# Substitutions in a minibinder against a Chromatiales protein

The target is a carboxypeptidase regulatory-like domain-containing protein from Chromatiales.

Target sequence: MCIKNMMTTLLVASATLWGTMSAASETAPPWTQPNWERITDEERQPATEQEIEQVMLPTLNQNGVRYLTGGFGVAERAWLAKHGAAYPLRIEFSRGLRGEFVSDVKLTLRDAQGRVVFEATSEGPLMYIDLPLGRYSGEAVYAGQSRHFSVSVPRSGQARTYINFP

Starting binder sequence: MIISILIELEGGRVLVAKINEDTGRAKLIGLDVKEGKLLFVEEATAASARRVAKFYRSLGDIKVKEYETDEDLKKALSKLAEEFSQ

Here is the predicted structure of the unmutated complex.
């Protein structure tokens, strides 16, 4: 019941925050217009607190390691920035010269002894991973392309790593 | 492959999740088919959009239907709009 009302409120609030996309002609429904669902740069305004609260991204767990993943949408990225703030490792995945966000990246992290401590596939361009202080080596695989990297998880704060594929 | 999930809310309001299975991208689209208005378009992760649809389906009194073509989605939206215009 409360969740149903919250989702209904999201629809109304999102309309007001994004502004109406403009009333199309009263005789032509929006879904009949070309590119009616296109997102423009103007429509990528910052998400409201209400939009952020209604994001449905789970806290995930892989073999005892908590993590978050997602971030194709503005509200999702804001949600992740807020809920992932206390996570010590943030990884962003992109491709090409313009840094297009990608998903379905298989990430493997190994500790200083070479043991696999984390292995998961991203569900968006971002991952936030709750790992202990230490140095890790990583492999990220996207569309058959592999990238290797190193990251040091700090005692406090958040390490931020960016992985770009061609 | 792009699929569309149509969620019929109250008073002519609908939520459409358009999901690109190949890229992991999705859009959540709010419409008022009674007033003929686009309420919002929001980019999302495909997994998140599916969780939204699963939530509404679990409520039991919300019609949730899946369409494999844009043509079928548009037909369904137009049919709903006609129902409210009478």
């Amino acid at each position: 019941m409360c969740i149903k009302n919250m989702m209904t409120t999201l629809l109304v609030a999102s309309a007001t925050l994004w502004g109406t996309m403009s009333a199309a002609s009263e005789t032509a429904p929006p879904w009949t217009q070309p590119n009616w669902e296109r997102i423009t740069d103007e429509e990528r305004q910052p998400a409201t607190e209400q939009e952020i609260e209604q994001v449905m991204l789970p806290t995930l767990n892989q073999n005892g390691v908590r993590y978050l993943t997602g971030g194709f949408g503005v509200a999702e990225r804001a949600w992740l920035a807020k809920h992932g703030a206390a996570y010590p490792l943030r990884i962003e995945f992109s491709r090409g010269l313009r840094g297009e966000f990608v998903s379905d990246v298989k990430l493997t992290l190994r500790d200083a002894q070479g043991r696999v401590v984390f292995e998961a596939t991203s569900e968006g361009p971002l991952m936030y991973i709750d790992l202990p202080l230490g140095r890790y080596s990583g492999e990220a695989v996207y569309a058959g392309q592999s990238r290797h990297f190193s990251v040091s998880v700090p005692r406090s704060g958040q390490a931020r790593t960016y992985i770009n594929f061609p | 492959m792009i699929i569309s999930i149509l969620i019929e809310l109250e008073g002519g309001r609908v939520l459409v999740a358009k999901i690109n299975e190949d890229t992991g991208r999705a859009k959540l689209i709010g419409l008022d088919v009674k007033e003929g208005k686009l309420l919002f378009v929001e980019e999302a992760t495909a997994a998140s959009a599916r969780r939204v649809a699963k939530f509404y389906r679990s409520l039991g009194d919300i019609k949730v239907k899946e369409y494999e073509t844009d043509e079928d989605l548009k037909k369904a939206l137009s049919k709903l709009a006609e129902e409210f215009s009478q």

All structures and binding effects here are predictions drawn from modelled interfaces, not measurements.

## F40Q + A47P

In the starting design, binder Phe40 lies on a strand against target Leu11 and Ser14, and Ala47, in the first helix, meets target Glu123. How do glutamine and proline fare in their place?

Result: The variant underperforms the start by a wide margin in silico and has no reliable pose. Lost aromatic packing or a proline-strained helix could be responsible.

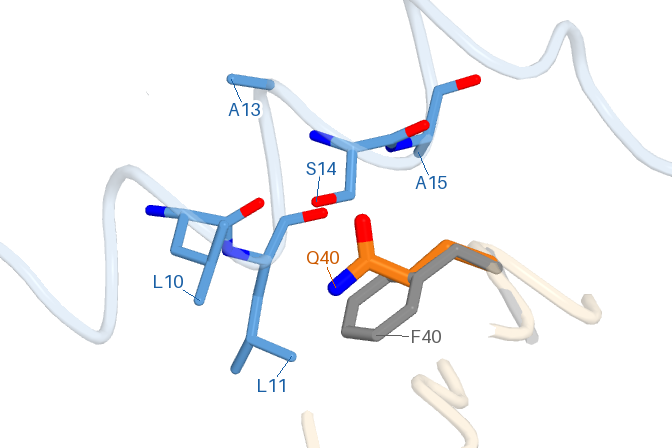
F40Q overlaid on the earlier pose near target Leu11 and Ser14, with the old side chain gray, the new one orange and target residues blue. Each close-up shows one of several predicted models, with close polar atoms joined by dashes; the text goes by what most predictions agree on, which may be fewer bonds.

## R25H + A47I

Binder Arg25 rests on target Phe72, forms a salt bridge with Glu100 and hydrogen-bonds to the Phe101 backbone. What happens when it becomes histidine and Ala47, beside target Glu123, becomes isoleucine?

Result: In silico, this pair badly underperforms the current lead, with no trustworthy placement. Histidine probably lacks arginine's reach, although isoleucine, whose branching suits helices less well, may share the blame.

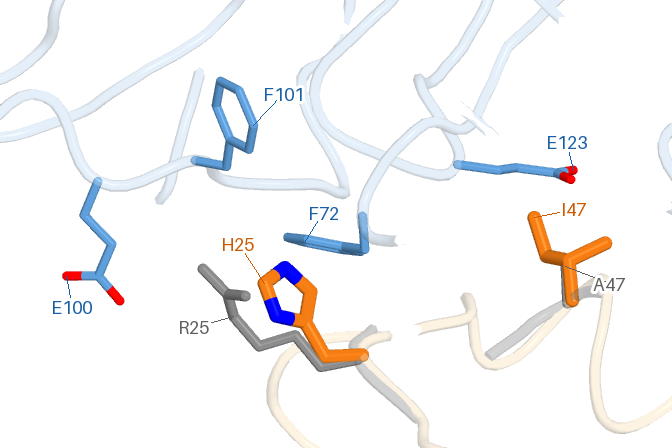
R25H + A47I overlaid on the earlier pose, with target Phe72, Glu100, Phe101 and Glu123.

## V52E

Val52, in the binder's first helix, leans against target Met56. What does glutamate do here?

Result: The substitution heavily underperforms in silico, leaving the binding mode uncertain. A charge is probably costly to bury against a nonpolar methionine.

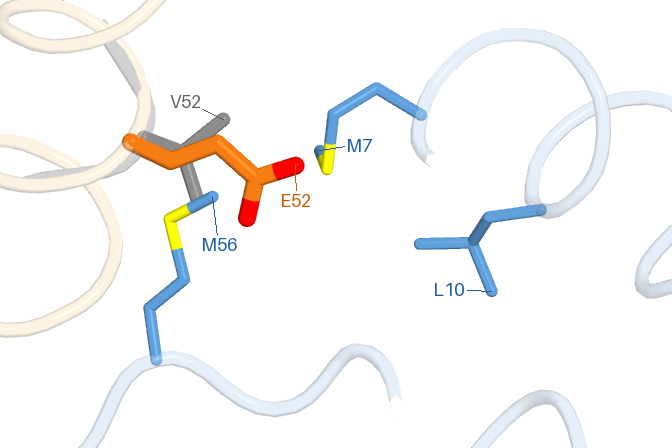
V52E overlaid on the earlier pose, near target Met7, Leu10 and Met56.

## R51K

On the same helix, binder Arg51 contacts target Pro58 and pairs with the charge of Glu123. How does lysine compare?

Result: Despite keeping the charge, it greatly underperforms in silico, and no dependable pose emerges. Arginine's longer reach and flat, hydrogen-bonding tip may matter more than charge alone.

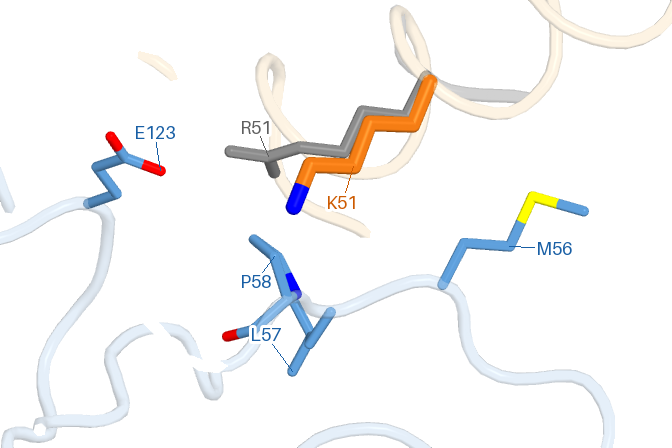
R51K overlaid on the earlier pose, with target Met56, Leu57, Pro58 and Glu123.

## E42Q

The binder's strand residue Glu42 only grazes target Ser14, Ile39 and Ala75. What follows from swapping its acid for an amide?

Result: The variant outperforms the start in silico and becomes the current lead. Gln42 remains peripheral, brushing target Glu43, Glu51 and Ala75, while binder Lys18 adds packing against target Glu37. Removing a negative charge near these glutamates plausibly eases repulsion.

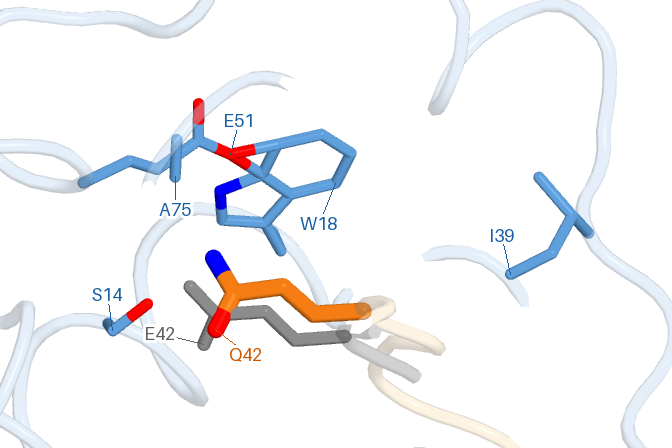
E42Q with target Ser14, Trp18, Ile39, Glu51 and Ala75.

## G24I + L31Y

Both positions lie on the binder's third strand, where Gly24 skims target Phe72 and Ser103, and Leu31 nestles against target Trp31 and Trp36. How do larger side chains fare?

Result: Together they underperform the current lead severely in silico, without a credible pose. Tyrosine may crowd the tryptophans, or isoleucine may suit the backbone at position 24 poorly.

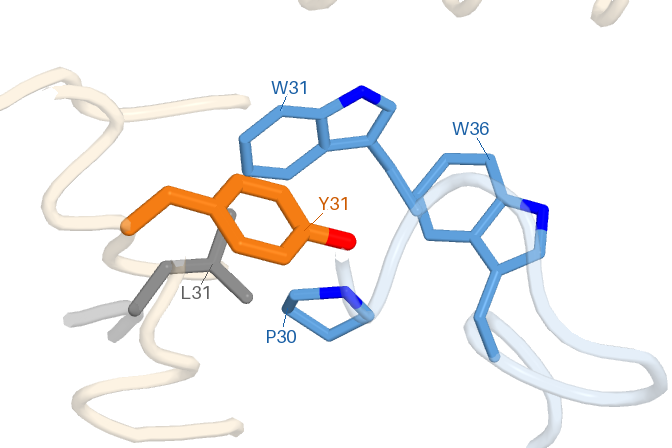
L31Y beside target Pro30, Trp31 and Trp36.

## F55R

Phe55, in the binder's first helix, covers target Lys4, Met7 and Met56. What is the effect of arginine?

Result: It underperforms in silico, and the binder docks differently. Arg55 now lies against target Leu57 and Pro58 and forms a salt bridge with Glu76. That ion pair apparently cannot replace an aromatic ring among the methionines.

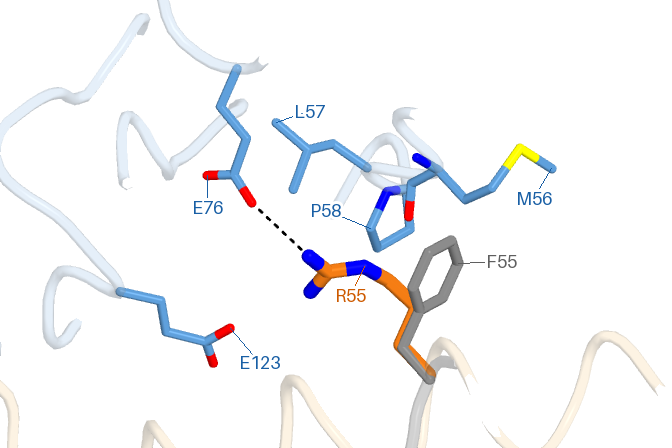
F55R with the old binder overlaid on the new pose, near target Met56, Leu57, Pro58 and Glu76.

## K37L + S78L

Binder Lys37 sits on a strand at the fringe of target Ser22 and Pro30, and Ser78, in the second helix, hydrogen-bonds to target Trp31. What if both become leucine?

Result: No convincing pose is found for a variant that strongly underperforms in silico. Leucine's side chain cannot make the serine's hydrogen bond, a possible cause, though losing the lysine may also count.

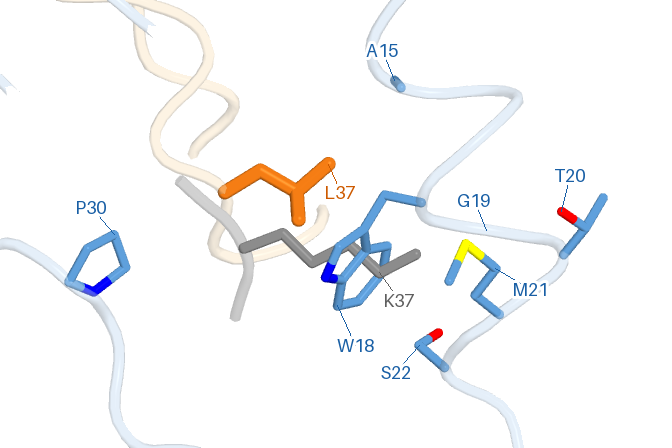
K37L near target Trp18, Thr20, Ser22 and Pro30.

## L39H + A44M

On the binder's fourth strand, Leu39 makes glancing contact with target Ala15 and Trp18, as Ala44 does with target Phe72 and Glu76. How do histidine and methionine compare?

Result: This pair outperforms the current lead in silico and replaces it, joining E42Q. His39 packs against target Trp18 and hydrogen-bonds to its backbone, while its own backbone bonds to target Thr20. Binder Arg13 and Leu15 also reach target Trp18, and Phe40 meets target Leu17.

The Arg25 salt bridge to target Glu100 disappears, as does a backbone hydrogen bond from binder Val41 to target Glu43. Met44 stays marginal, so the cluster around Trp18 is the likelier explanation, though neither substitution is tested alone.

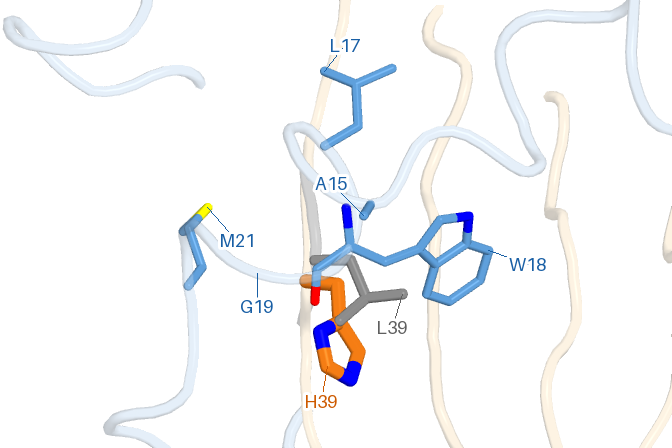
L39H with target Ala15, Leu17, Trp18 and Met21.

## M44Q + Y56F

Binder Met44 just reaches target Phe72 and Glu76, and Tyr56, in the first helix, grazes target Val12. What do glutamine and phenylalanine bring?

Result: The variant underperforms drastically in silico, and its placement is unresolved. Such light contacts do not explain the drop.

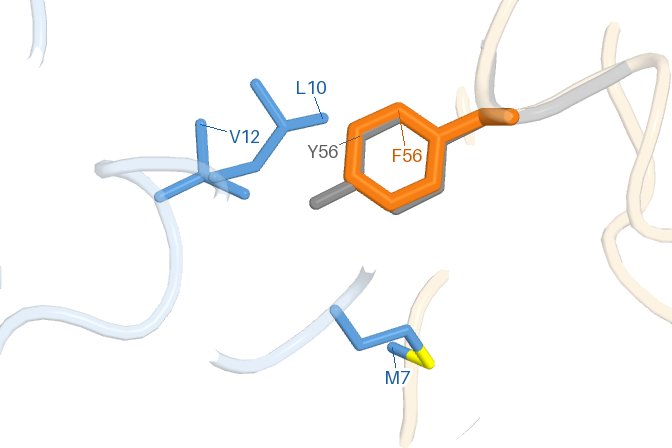
Y56F overlaid on the earlier pose, near target Met7, Leu10 and Val12.

## Y67F + F84E

Neither Tyr67, on the binder's fifth strand, nor Phe84, in its second helix, touches the target consistently. What happens when they change?

Result: The variant roughly matches the current lead in silico and is not carried forward. Both new residues remain off the interface, probably explaining the tie. Elsewhere, binder Lys27, Leu28 and Lys37 gain packing, while Phe55 loses target Met7.

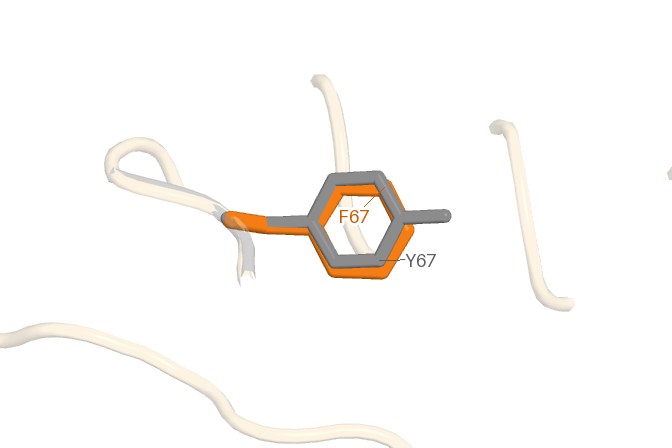
Y67F, with no target residue close enough to draw.

## G24K + A47L

Binder Gly24 lightly contacts target Phe72, Ser103 and Asp104, while Ala47 sits against target Glu123. How do lysine and leucine fare?

Result: Outperforming in silico, this variant becomes the current lead, with both substitutions kept. Lys24 lies along target Ser103 and forms a salt bridge with Asp104. Leu47 reaches target Leu57 and Pro58 as well as Glu123. Binder Arg51 trades its Glu123 salt bridge for a hydrogen bond to the target's Met56 backbone, and binder Thr45 loses its packing on Glu123.

Either substitution may help: lysine offers a complementary charge that isoleucine lacks, and leucine fits a helix better than proline or isoleucine.

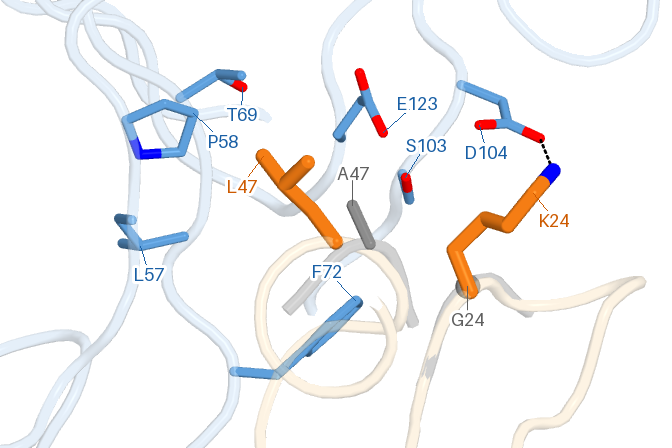
G24K + A47L with target Leu57, Pro58, Ser103, Asp104 and Glu123.

## F40Y + S78M

Binder Phe40 now rests on target Leu17 and Trp18, and Ser78 still hydrogen-bonds to target Trp31. What do tyrosine and methionine do?

Result: They underperform the current lead in silico. Tyr40 keeps Leu17 but loses Trp18, and Met78 touches Trp31 without the hydrogen bond. Binder Leu15 also loses target Trp18, and Leu31 loses target Pro30. A looser grip at either tryptophan could be the cause.

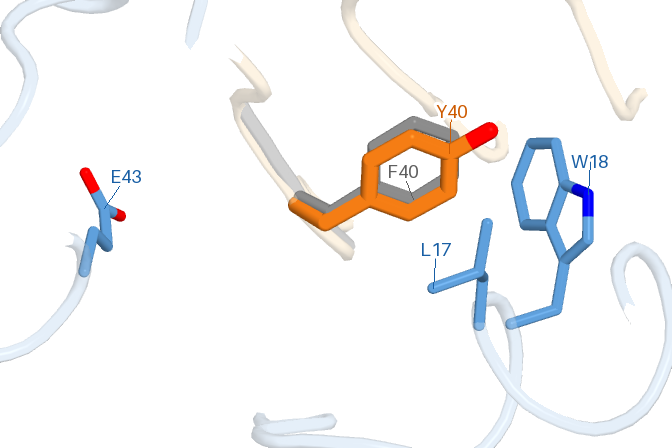
F40Y with target Leu17, Trp18 and Glu43.

## F55L

Binder Phe55 currently spans target Met7, Leu10 and Met56. How does a smaller nonpolar side chain compare?

Result: In silico, leucine underperforms by a large margin. It retains Met7 and Leu10 but not Met56. Binder Val52 loses Met56 too, and Leu47 loses target Leu57, although Lys37 gains target Ala24. Together with F55R, this suggests that the broad aromatic ring holds the patch together.

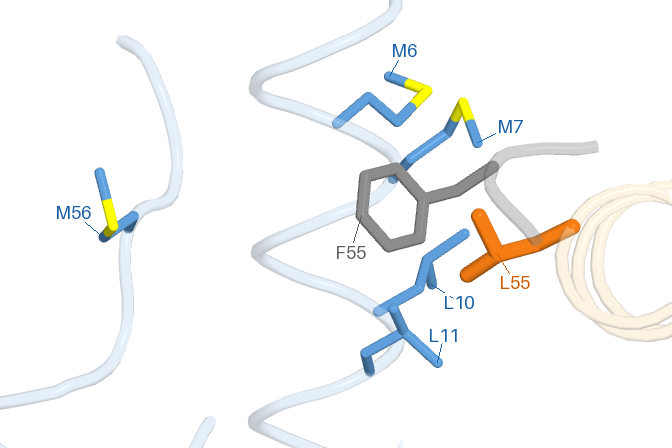
F55L among target Met6, Met7, Leu10, Leu11 and Met56.

## F40K + L47W

Binder Phe40 contacts target Leu17 and Trp18, and Leu47 contacts target Leu57, Pro58 and Glu123. What is the effect of lysine and tryptophan?

Result: The combination underperforms in silico. Lys40 keeps Leu17 and forms a salt bridge with target Glu51, but gives up Trp18. Trp47 exchanges target Leu57 for Leu60. Binder Leu28 gains target Leu17, while Leu31 loses target Pro30. The new contacts seemingly fail to repay the lost packing, though the blame cannot be divided.

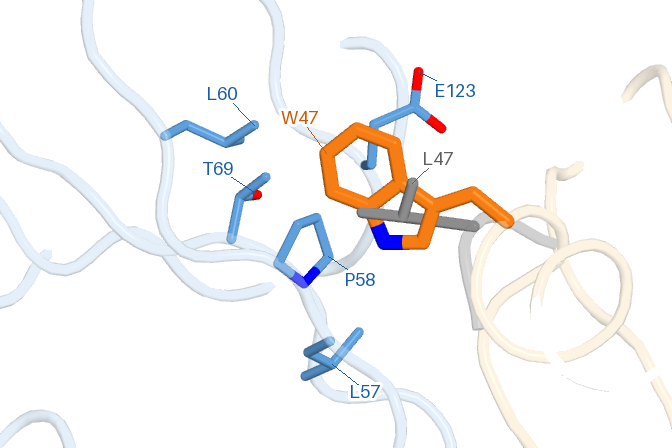
L47W with target Leu57, Pro58, Leu60 and Glu123.

## What the predictions favor

The best design carries G24K + L39H + E42Q + A44M + A47L. It far outperforms the start in silico, with a confidently modelled interface.

Final binder sequence: MIISILIELEGGRVLVAKINEDTKRAKLIGLDVKEGKLHFVQEMTALSARRVAKFYRSLGDIKVKEYETDEDLKKALSKLAEEFSQ

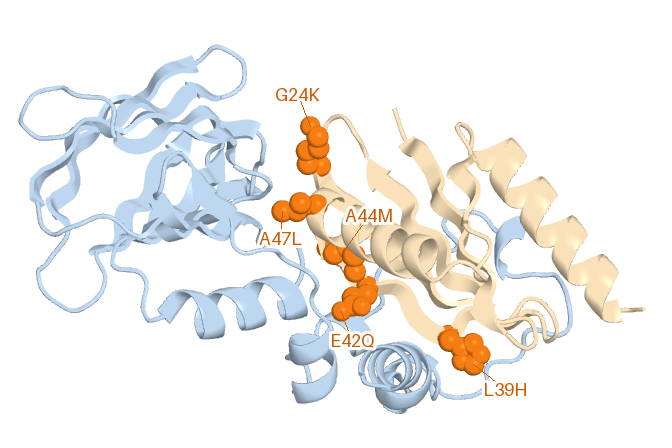
The whole final complex, with the target pale blue, the binder pale orange and side chains that differ from the start as orange spheres.

The predictions favor nonpolar cover for the target's methionine-rich patch: binder Phe55 against Met7, Leu10 and Met56, with Val52 also on Met56. Nearby, they favor the medium-sized Leu47 on target Leu57 and Pro58, and arginine over lysine at binder position 51.

The target's tryptophans provide further anchors. Trp18 is surrounded by binder His39, Phe40, Leu9, Arg13 and Leu15, while Trp31 receives packing from binder Leu31 and a hydrogen bond from the small, polar Ser78. Acidic target sites suit positive or neutral partners: binder Lys24 at Asp104, Lys18 at Glu37, Thr45 and Ser48 at Glu76, and glutamine at binder position 42. Binder Arg25 holds target Phe72 and the Phe101 backbone.

The clearest things to avoid are charge at binder positions 52 and 55, a smaller side chain at 55 and lysine at 51. Replacing Arg25, Leu31, Phe40 or Ser78 also looks unfavorable, as does proline, isoleucine or tryptophan at 47, but that evidence comes only from paired substitutions.